User: The target is 5-carboxymethyl-2-hydroxymuconate isomerase from Zoogloeaceae: MPHLRIEYSTNIAGRFDPALLVQVTADVLVASGVFSPPDAIKVRLIPVEHFRVGSGADHGFIHAGLALLSGRDGDTRQSLTVALVDAIAPLVGPGPQVVQITSEARDMDRDTYSKRVLPGA

The starting design is a 75-residue minibinder: NEEEEKEEAIKKAKEYLRRIKKLKKERKKLDKKDEKAKEIKREIFRLQAPILVTLRLVNLNYKNYQKLAEAVKNE

Where does it sit?

Advisor: It lies across two helical stretches of the target, roughly Leu20 to Ser32 and Asp75 to Pro90. Binder helix 2 supplies most of the contacts, with help from helix 3. All structures and binding outcomes here are computed predictions, not measurements. Each variant is compared with its parent, the best design so far.

User: What happens with R56S and Q66K?

Advisor: Binder Arg56 touches target Leu20 and Val24, hydrogen-bonds to Gln23 and forms a salt bridge with Asp27, while binder Gln66 has no stable contact. Predicted binding is improved, and both replacements are kept. Ser56 touches only Leu20, Lys66 stays free, and binder Tyr62 gains a backbone hydrogen bond to Asp27. A smaller side chain may let helix 3 settle against the target.

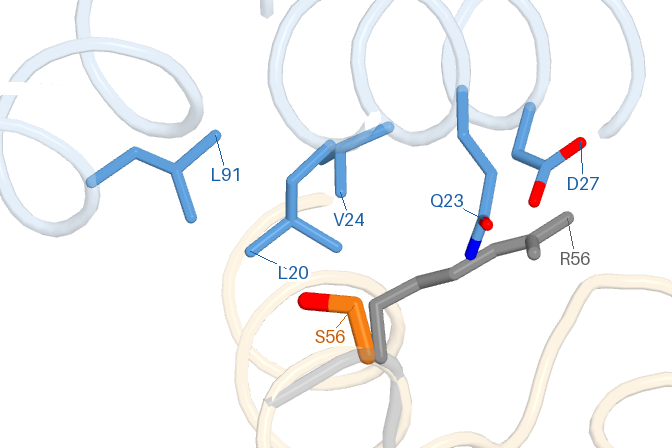
R56S near target Leu20, Gln23 and Asp27, with the old side chain gray, the new one orange and target residues blue. These views use one predicted model apiece and draw its polar contacts as dashes; the text follows the consensus of the predictions, so the two can differ.

User: What about R42K, Q48L and L52V?

Advisor: Arg42 pairs with target Asp75, Gln48 hydrogen-bonds to the backbone of target Ala31, and Leu52 lies against target Asp27 and Val28. Computed binding goes up, making this the parent. Lys42 retains the salt bridge, Leu48 covers Ala31 and Ser32, and Val52 adds target Val24. Better nonpolar packing may outweigh lost contacts with target Val82 and Ala83, though no replacement is isolated.

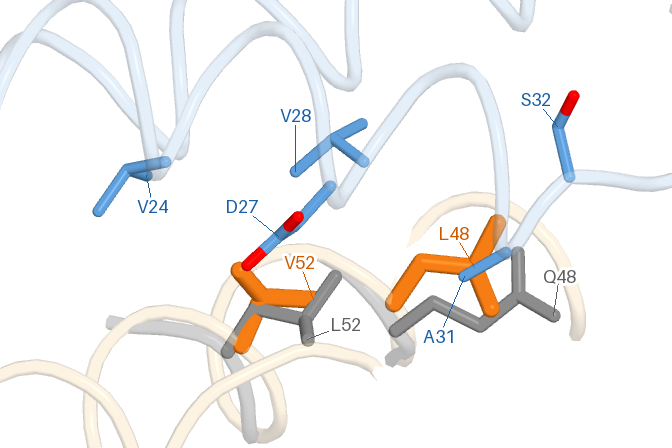
L52V and Q48L beside target Val24, Asp27, Val28, Ala31 and Ser32.

User: And K41L, V53I and Y62M?

Advisor: Lys41 hydrogen-bonds to target Thr76, Val53 touches target Ala87 and Pro90, and Tyr62 rests on target Asp27, Val30 and Ala31. The variant scores above the parent and succeeds it. Leu41 meets target Asp75 and Ser79, Ile53 reaches target Val24, Pro90 and Leu91, and Met62 keeps tyrosine's neighbors without the hydrogen bond. Binder Lys42 shifts to target Gln78 and Ser79 as binder Lys38 meets Asp75. The gain may come from hydrophobic contact spread along the site.

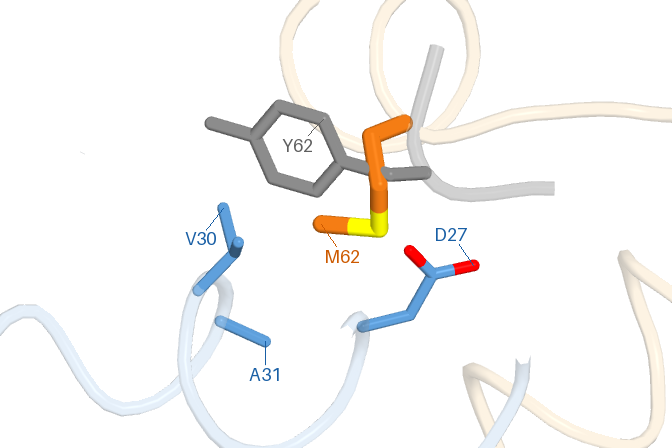
Y62M beside target Asp27, Val30 and Ala31.

User: How do K28A, M62F and Y65N fare?

Advisor: Binder Lys28 has no lasting contact, Met62 covers target Asp27, Val30 and Ala31, and binder Tyr65 also touches Ala31. Predicted binding is much weaker. Phe62 retains only Ala31, and neither Asn65 nor Ala28 engages the target, suggesting that helix 3 loses its hold.

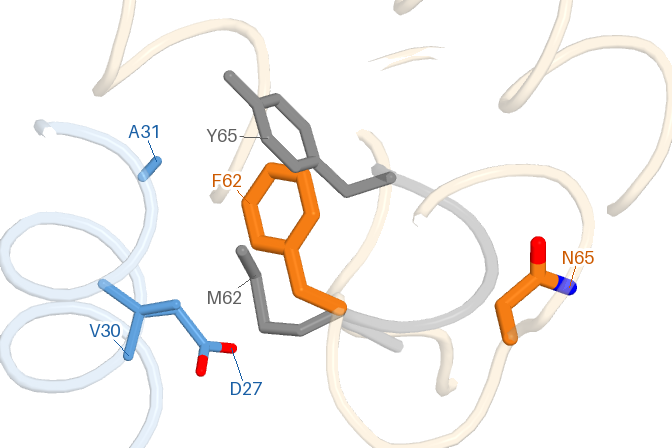
M62F and Y65N near target Asp27, Val30 and Ala31.

User: What do K42M, L48V and A49V do?

Advisor: Lys42 touches target Gln78 and Ser79, Leu48 target Ala31 and Ser32, and Ala49 target Ala87. Computed binding goes down. Met42 trades Ser79 for Val82, Val48 loses Ser32, and Val49 adds target Ala83 and Asp86. Binder Leu41, Phe45 and Ile53 all shed contacts, so extra bulk at 49 might hold the helix away.

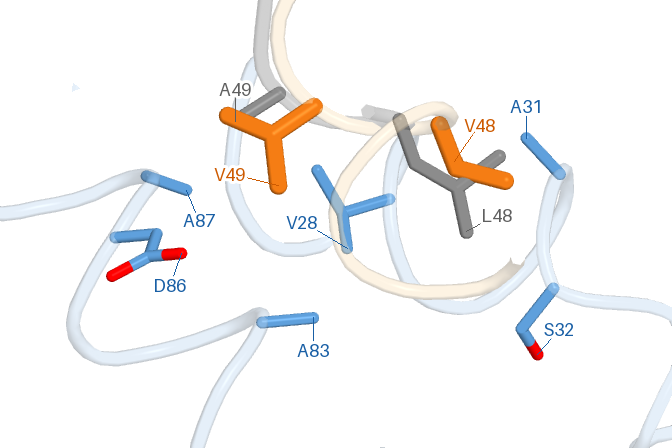
A49V and L48V with target Ala31, Ser32, Ala83, Asp86 and Ala87.

User: What about V52L with M62Y?

Advisor: Val52 sits against target Val24, Asp27 and Val28, and Met62 against target Asp27, Val30 and Ala31. Predicted binding is sharply reduced. No reliable bound arrangement emerges, so contacts cannot explain why these two starting residues fare poorly here.

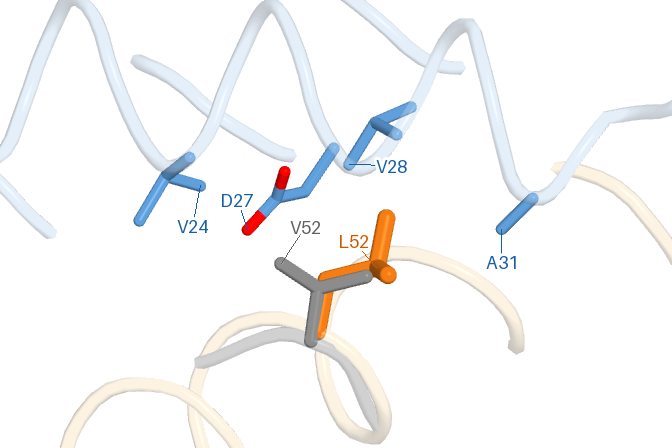
V52L, overlaid on the parent's pose, near target Val24, Asp27 and Val28.

User: And K28A, L48Q and S56Q?

Advisor: Binder Lys28 is free of the target, Leu48 touches target Ala31 and Ser32, and in this parent Ser56 hydrogen-bonds to target Gln23. The predicted effect is negative. Ala28 stays free, Gln48 touches only Ala31, and Gln56 bonds to target Asp27 instead. Binder Phe45 also loses target Ala83, so thinner packing may be responsible.

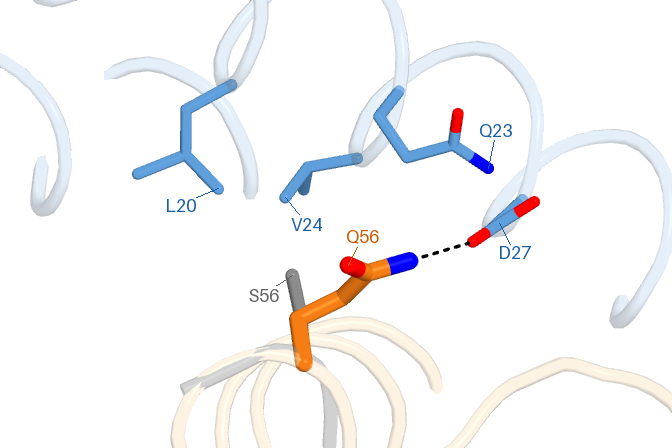
S56Q near target Leu20, Gln23, Val24 and Asp27.

User: What comes of K38N and L41Y?

Advisor: Both old residues touch target Asp75, and Leu41 also meets Ser79. This variant scores far below the parent. Asn38 hydrogen-bonds to Asp75 and Tyr41 to target Thr76, but binder Lys42 and Phe45 lose contacts. The new bonds apparently fail to repay the disturbed packing, perhaps because exposed polar groups already bond well to water.

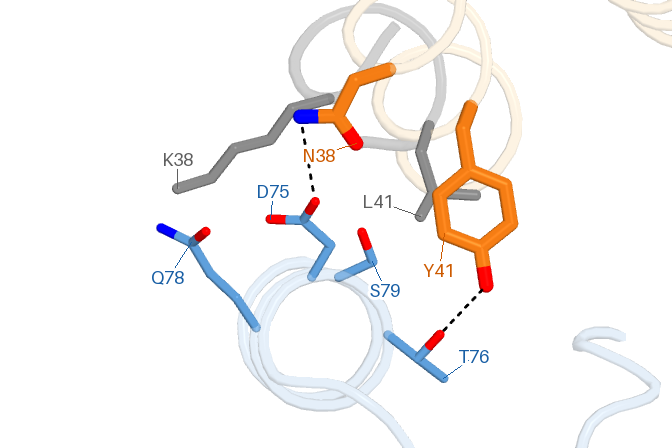
L41Y and K38N beside target Asp75, Thr76, Gln78 and Ser79.

User: How about E39A, K42V and M62F?

Advisor: Binder Glu39 has no regular partner, Lys42 lies along target Gln78 and Ser79, and Met62 spans target Asp27, Val30 and Ala31. Computed binding goes down steeply. Ala39 makes no contact, Val42 meets target Val82, and Phe62 only grazes Val30, while binder Tyr65 slides from Ala31 to Asp27. A rigid phenyl ring may fit this patch less readily than flexible methionine.

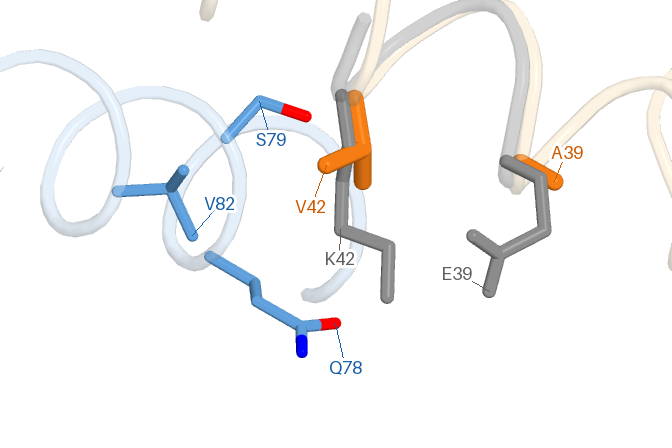
K42V and E39A with target Gln78, Ser79 and Val82.

User: What happens with F45Y, L48V and S56K?

Advisor: Phe45 nestles among target Ser32, Val34, Ser79, Leu80 and Ala83. Leu48 touches target Ala31 and Ser32, and Ser56 bonds to target Gln23. Predicted binding is far weaker. Tyr45 loses Ser32 and Ala83, Val48 trades Ser32 for Val28, and Lys56 forms a salt bridge with target Asp27. Tyrosine's hydroxyl may be costly to bury, although the other replacements could contribute.

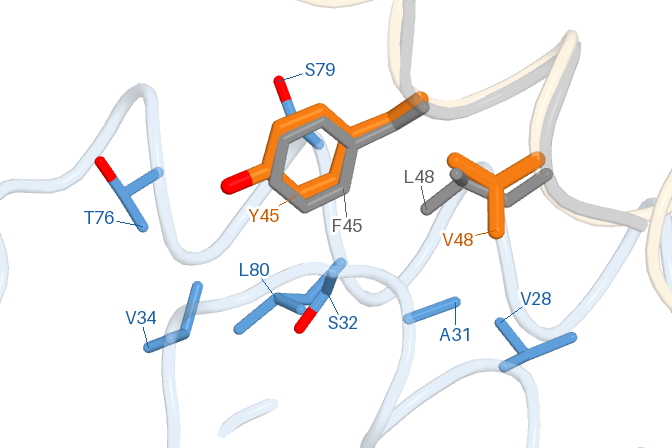
F45Y and L48V among target Ala31, Ser32, Val34, Ser79 and Leu80.

User: And S56M with M62K?

Advisor: Ser56 bonds to target Gln23, and Met62 covers target Asp27, Val30 and Ala31. The predicted effect is strongly negative, with no dependable placement of the binder. Losing a hydrogen bond while putting a charge against valine and alanine is a plausible cause.

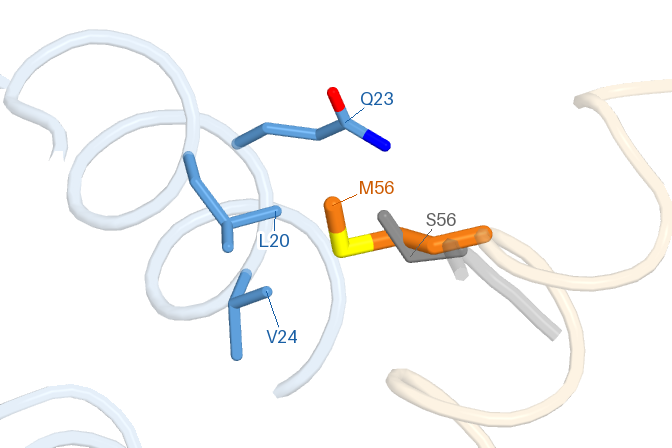
S56M, overlaid on the parent's pose, near target Leu20, Gln23 and Val24.

User: What do P50A and I53V do?

Advisor: Binder Pro50 has no stable contact, while Ile53 touches target Val24, Pro90 and Leu91. Predicted binding is stronger, and both replacements carry forward. Ala50 stays off the target, Val53 rests on target Ala87 and Pro90, and binder Ala49 gains target Ala83, though Leu48 loosens from Ser32 and Ser56 loses its hydrogen bond. Proline interrupts helical backbone bonding, so alanine may regularize helix 2, but its effect cannot be separated from valine's.

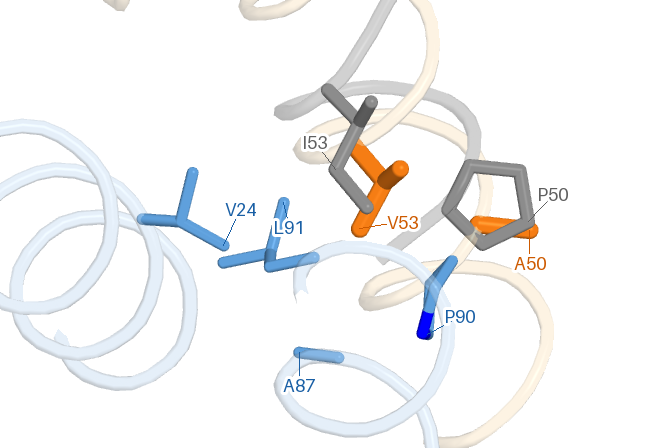
I53V and P50A near target Val24, Ala87, Pro90 and Leu91.

User: What about L17M, K42V and M62F?

Advisor: Binder Leu17 is outside the interface, Lys42 touches target Gln78 and Ser79, and Met62 touches target Asp27, Val30 and Ala31. Predicted binding is reduced. Met17 stays outside, while Val42 meets target Ser79 and Val82, with a backbone hydrogen bond to the serine. Phe62 loses Asp27 and binder Leu41 loses Ser79, which may account for the decline.

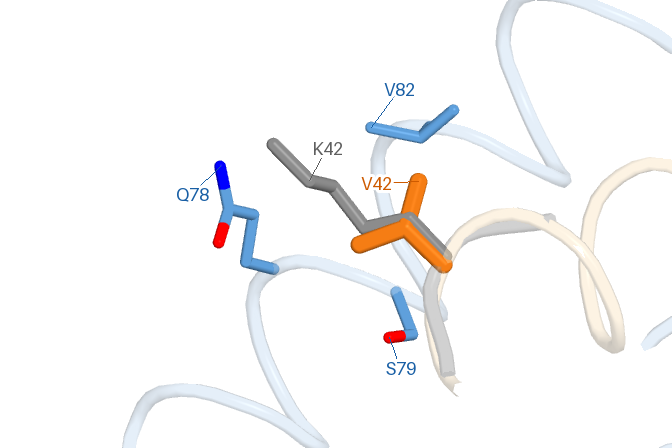
K42V beside target Gln78, Ser79 and Val82.

User: How do L48Q, V52L and M62Y fare?

Advisor: Leu48 now only brushes target Ala31 and Ser32, Val52 touches target Val24, Asp27 and Val28, and Met62 covers target Asp27, Val30 and Ala31. Predicted binding is essentially unchanged, so the parent stays. Leu52 loses Val24, while Gln48 bonds to the Ala31 backbone and Tyr62 makes a backbone hydrogen bond to Asp27. Since V52L and M62Y together were very costly earlier, their effect seems to depend on neighbors such as binder positions 48, 50 and 53.

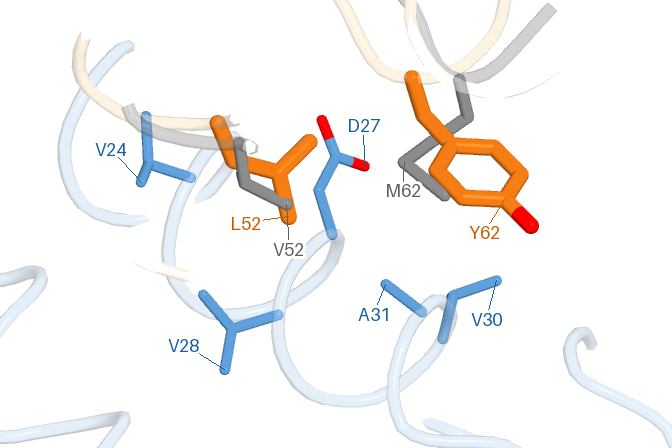
V52L and M62Y with target Val24, Asp27, Val28, Val30 and Ala31.

User: And F45Q with R46N?

Advisor: Phe45 spans target Ser32, Val34, Ser79, Leu80 and Ala83, while Arg46 lies on target Val82 and forms a salt bridge with Asp86. Computed binding goes down sharply, and the binder's position becomes uncertain. These small amides probably replace neither the aromatic packing nor the charge pair.

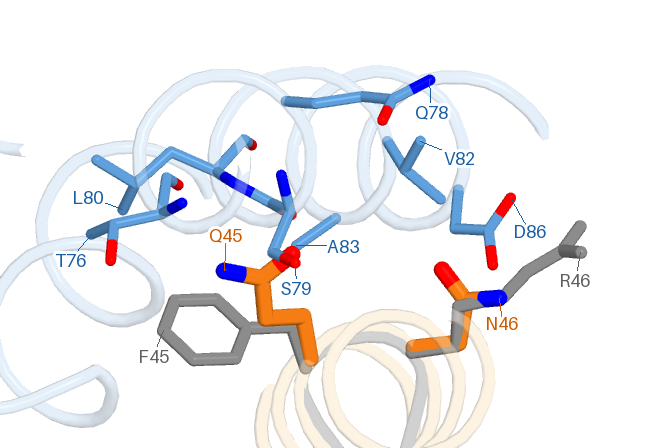
F45Q and R46N, overlaid on the parent's pose, near target Ser79, Leu80, Val82, Ala83 and Asp86.

User: What comes of R46E, L48D and V53S?

Advisor: Arg46 pairs with target Asp86, Leu48 skims target Ala31 and Ser32, and Val53 touches target Ala87 and Pro90. The variant scores far below the parent and yields no trustworthy complex. Glu46 may repel Asp86, while the other replacements remove nonpolar surface.

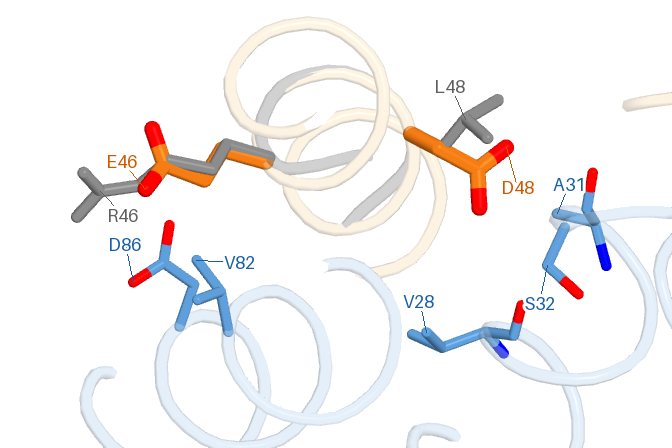
R46E and L48D, overlaid on the parent's pose, near target Ala31, Ser32, Val82 and Asp86.

User: How about A49E and V52E?

Advisor: Ala49 faces target Ala83, and Val52 faces target Val24, Asp27 and Val28. Predicted binding is greatly reduced, without a convincing docked arrangement. The glutamates would probably bury negative charge on a largely hydrophobic surface flanked by target Asp27 and Asp86.

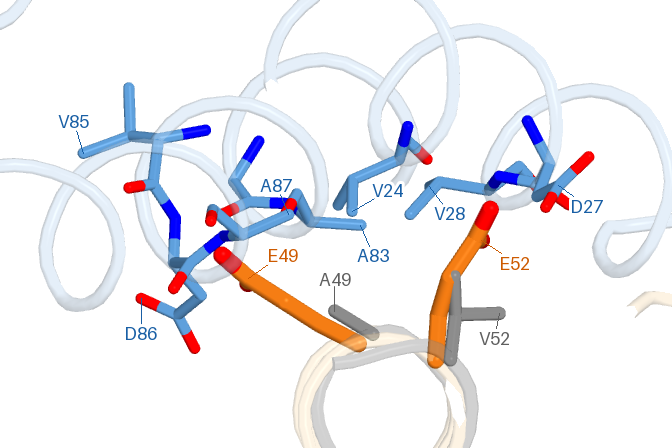
A49E and V52E, overlaid on the parent's pose, near target Val24, Asp27, Val28, Ala83 and Asp86.

User: What happens with K38V, L48F and V53A?

Advisor: Lys38 touches target Asp75, Leu48 lightly meets target Ala31 and Ser32, and Val53 rests on target Ala87 and Pro90. Predicted binding is much weaker. Val38 keeps Asp75, Phe48 gains nothing from its size, and Ala53 scarcely reaches valine's partners. Binder Leu41, Lys42 and Arg46 also lose packing, suggesting a looser fit along helix 2.

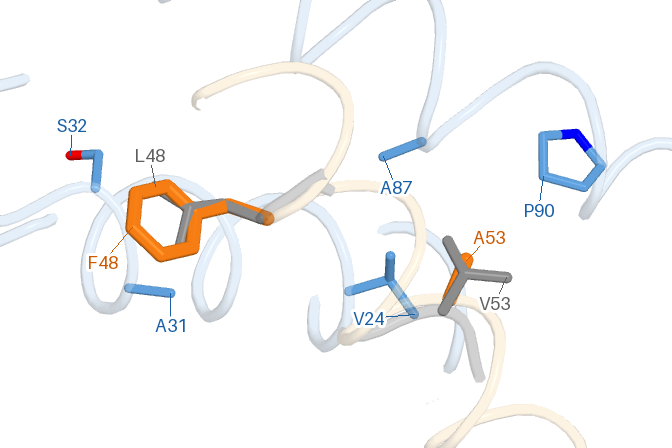
V53A and L48F with target Ala31, Ser32, Ala87 and Pro90.

User: Which design is best overall, and what does this target want?

Advisor: The best carries K41L, R42K, Q48L, P50A, L52V, R56S, Y62M and Q66K, and its predicted binding is far stronger than the starting design's. Its sequence is: NEEEEKEEAIKKAKEYLRRIKKLKKERKKLDKKDEKAKEILKEIFRLLAAIVVTLSLVNLNMKNYKKLAEAVKNE

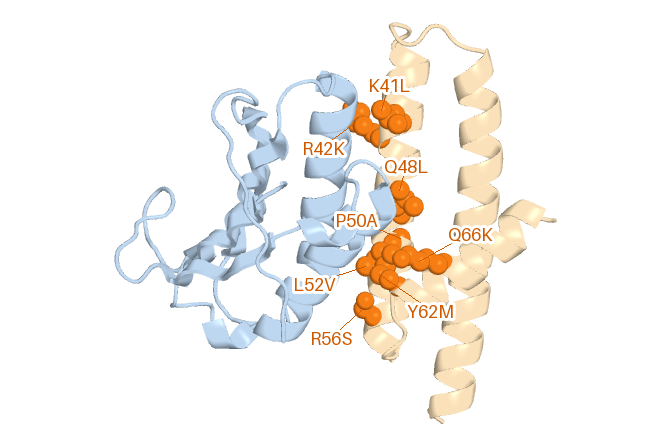
The whole final complex, with the target pale blue, the binder pale orange and side chains that differ from the start as orange spheres.

The predictions favor a mostly hydrophobic face on binder helix 2. Phe45 bridges the two target stretches, small Ala49 fits against target Ala83, Val52 covers target Val24 and Val28, and Val53 meets target Ala87 and Pro90. From helix 3, Met62 lies over target Asp27, Val30 and Ala31, with binder Tyr65 alongside.

At the edges, they favor binder Arg46 opposite target Asp86, binder Lys38, Leu41 and Lys42 along target Asp75 to Ser79, and a small serine at 56. Leucine suits 48, although glutamine does about as well when accompanied by Leu52 and Tyr62, and alanine may suit 50 better than proline.

They disfavor acidic residues on the contact face, tyrosine or glutamine at 45, phenylalanine or lysine at 62, side chains smaller than valine at 53, and polar bonds gained at the expense of packing. Because the replacements come in groups, each preference remains an inference.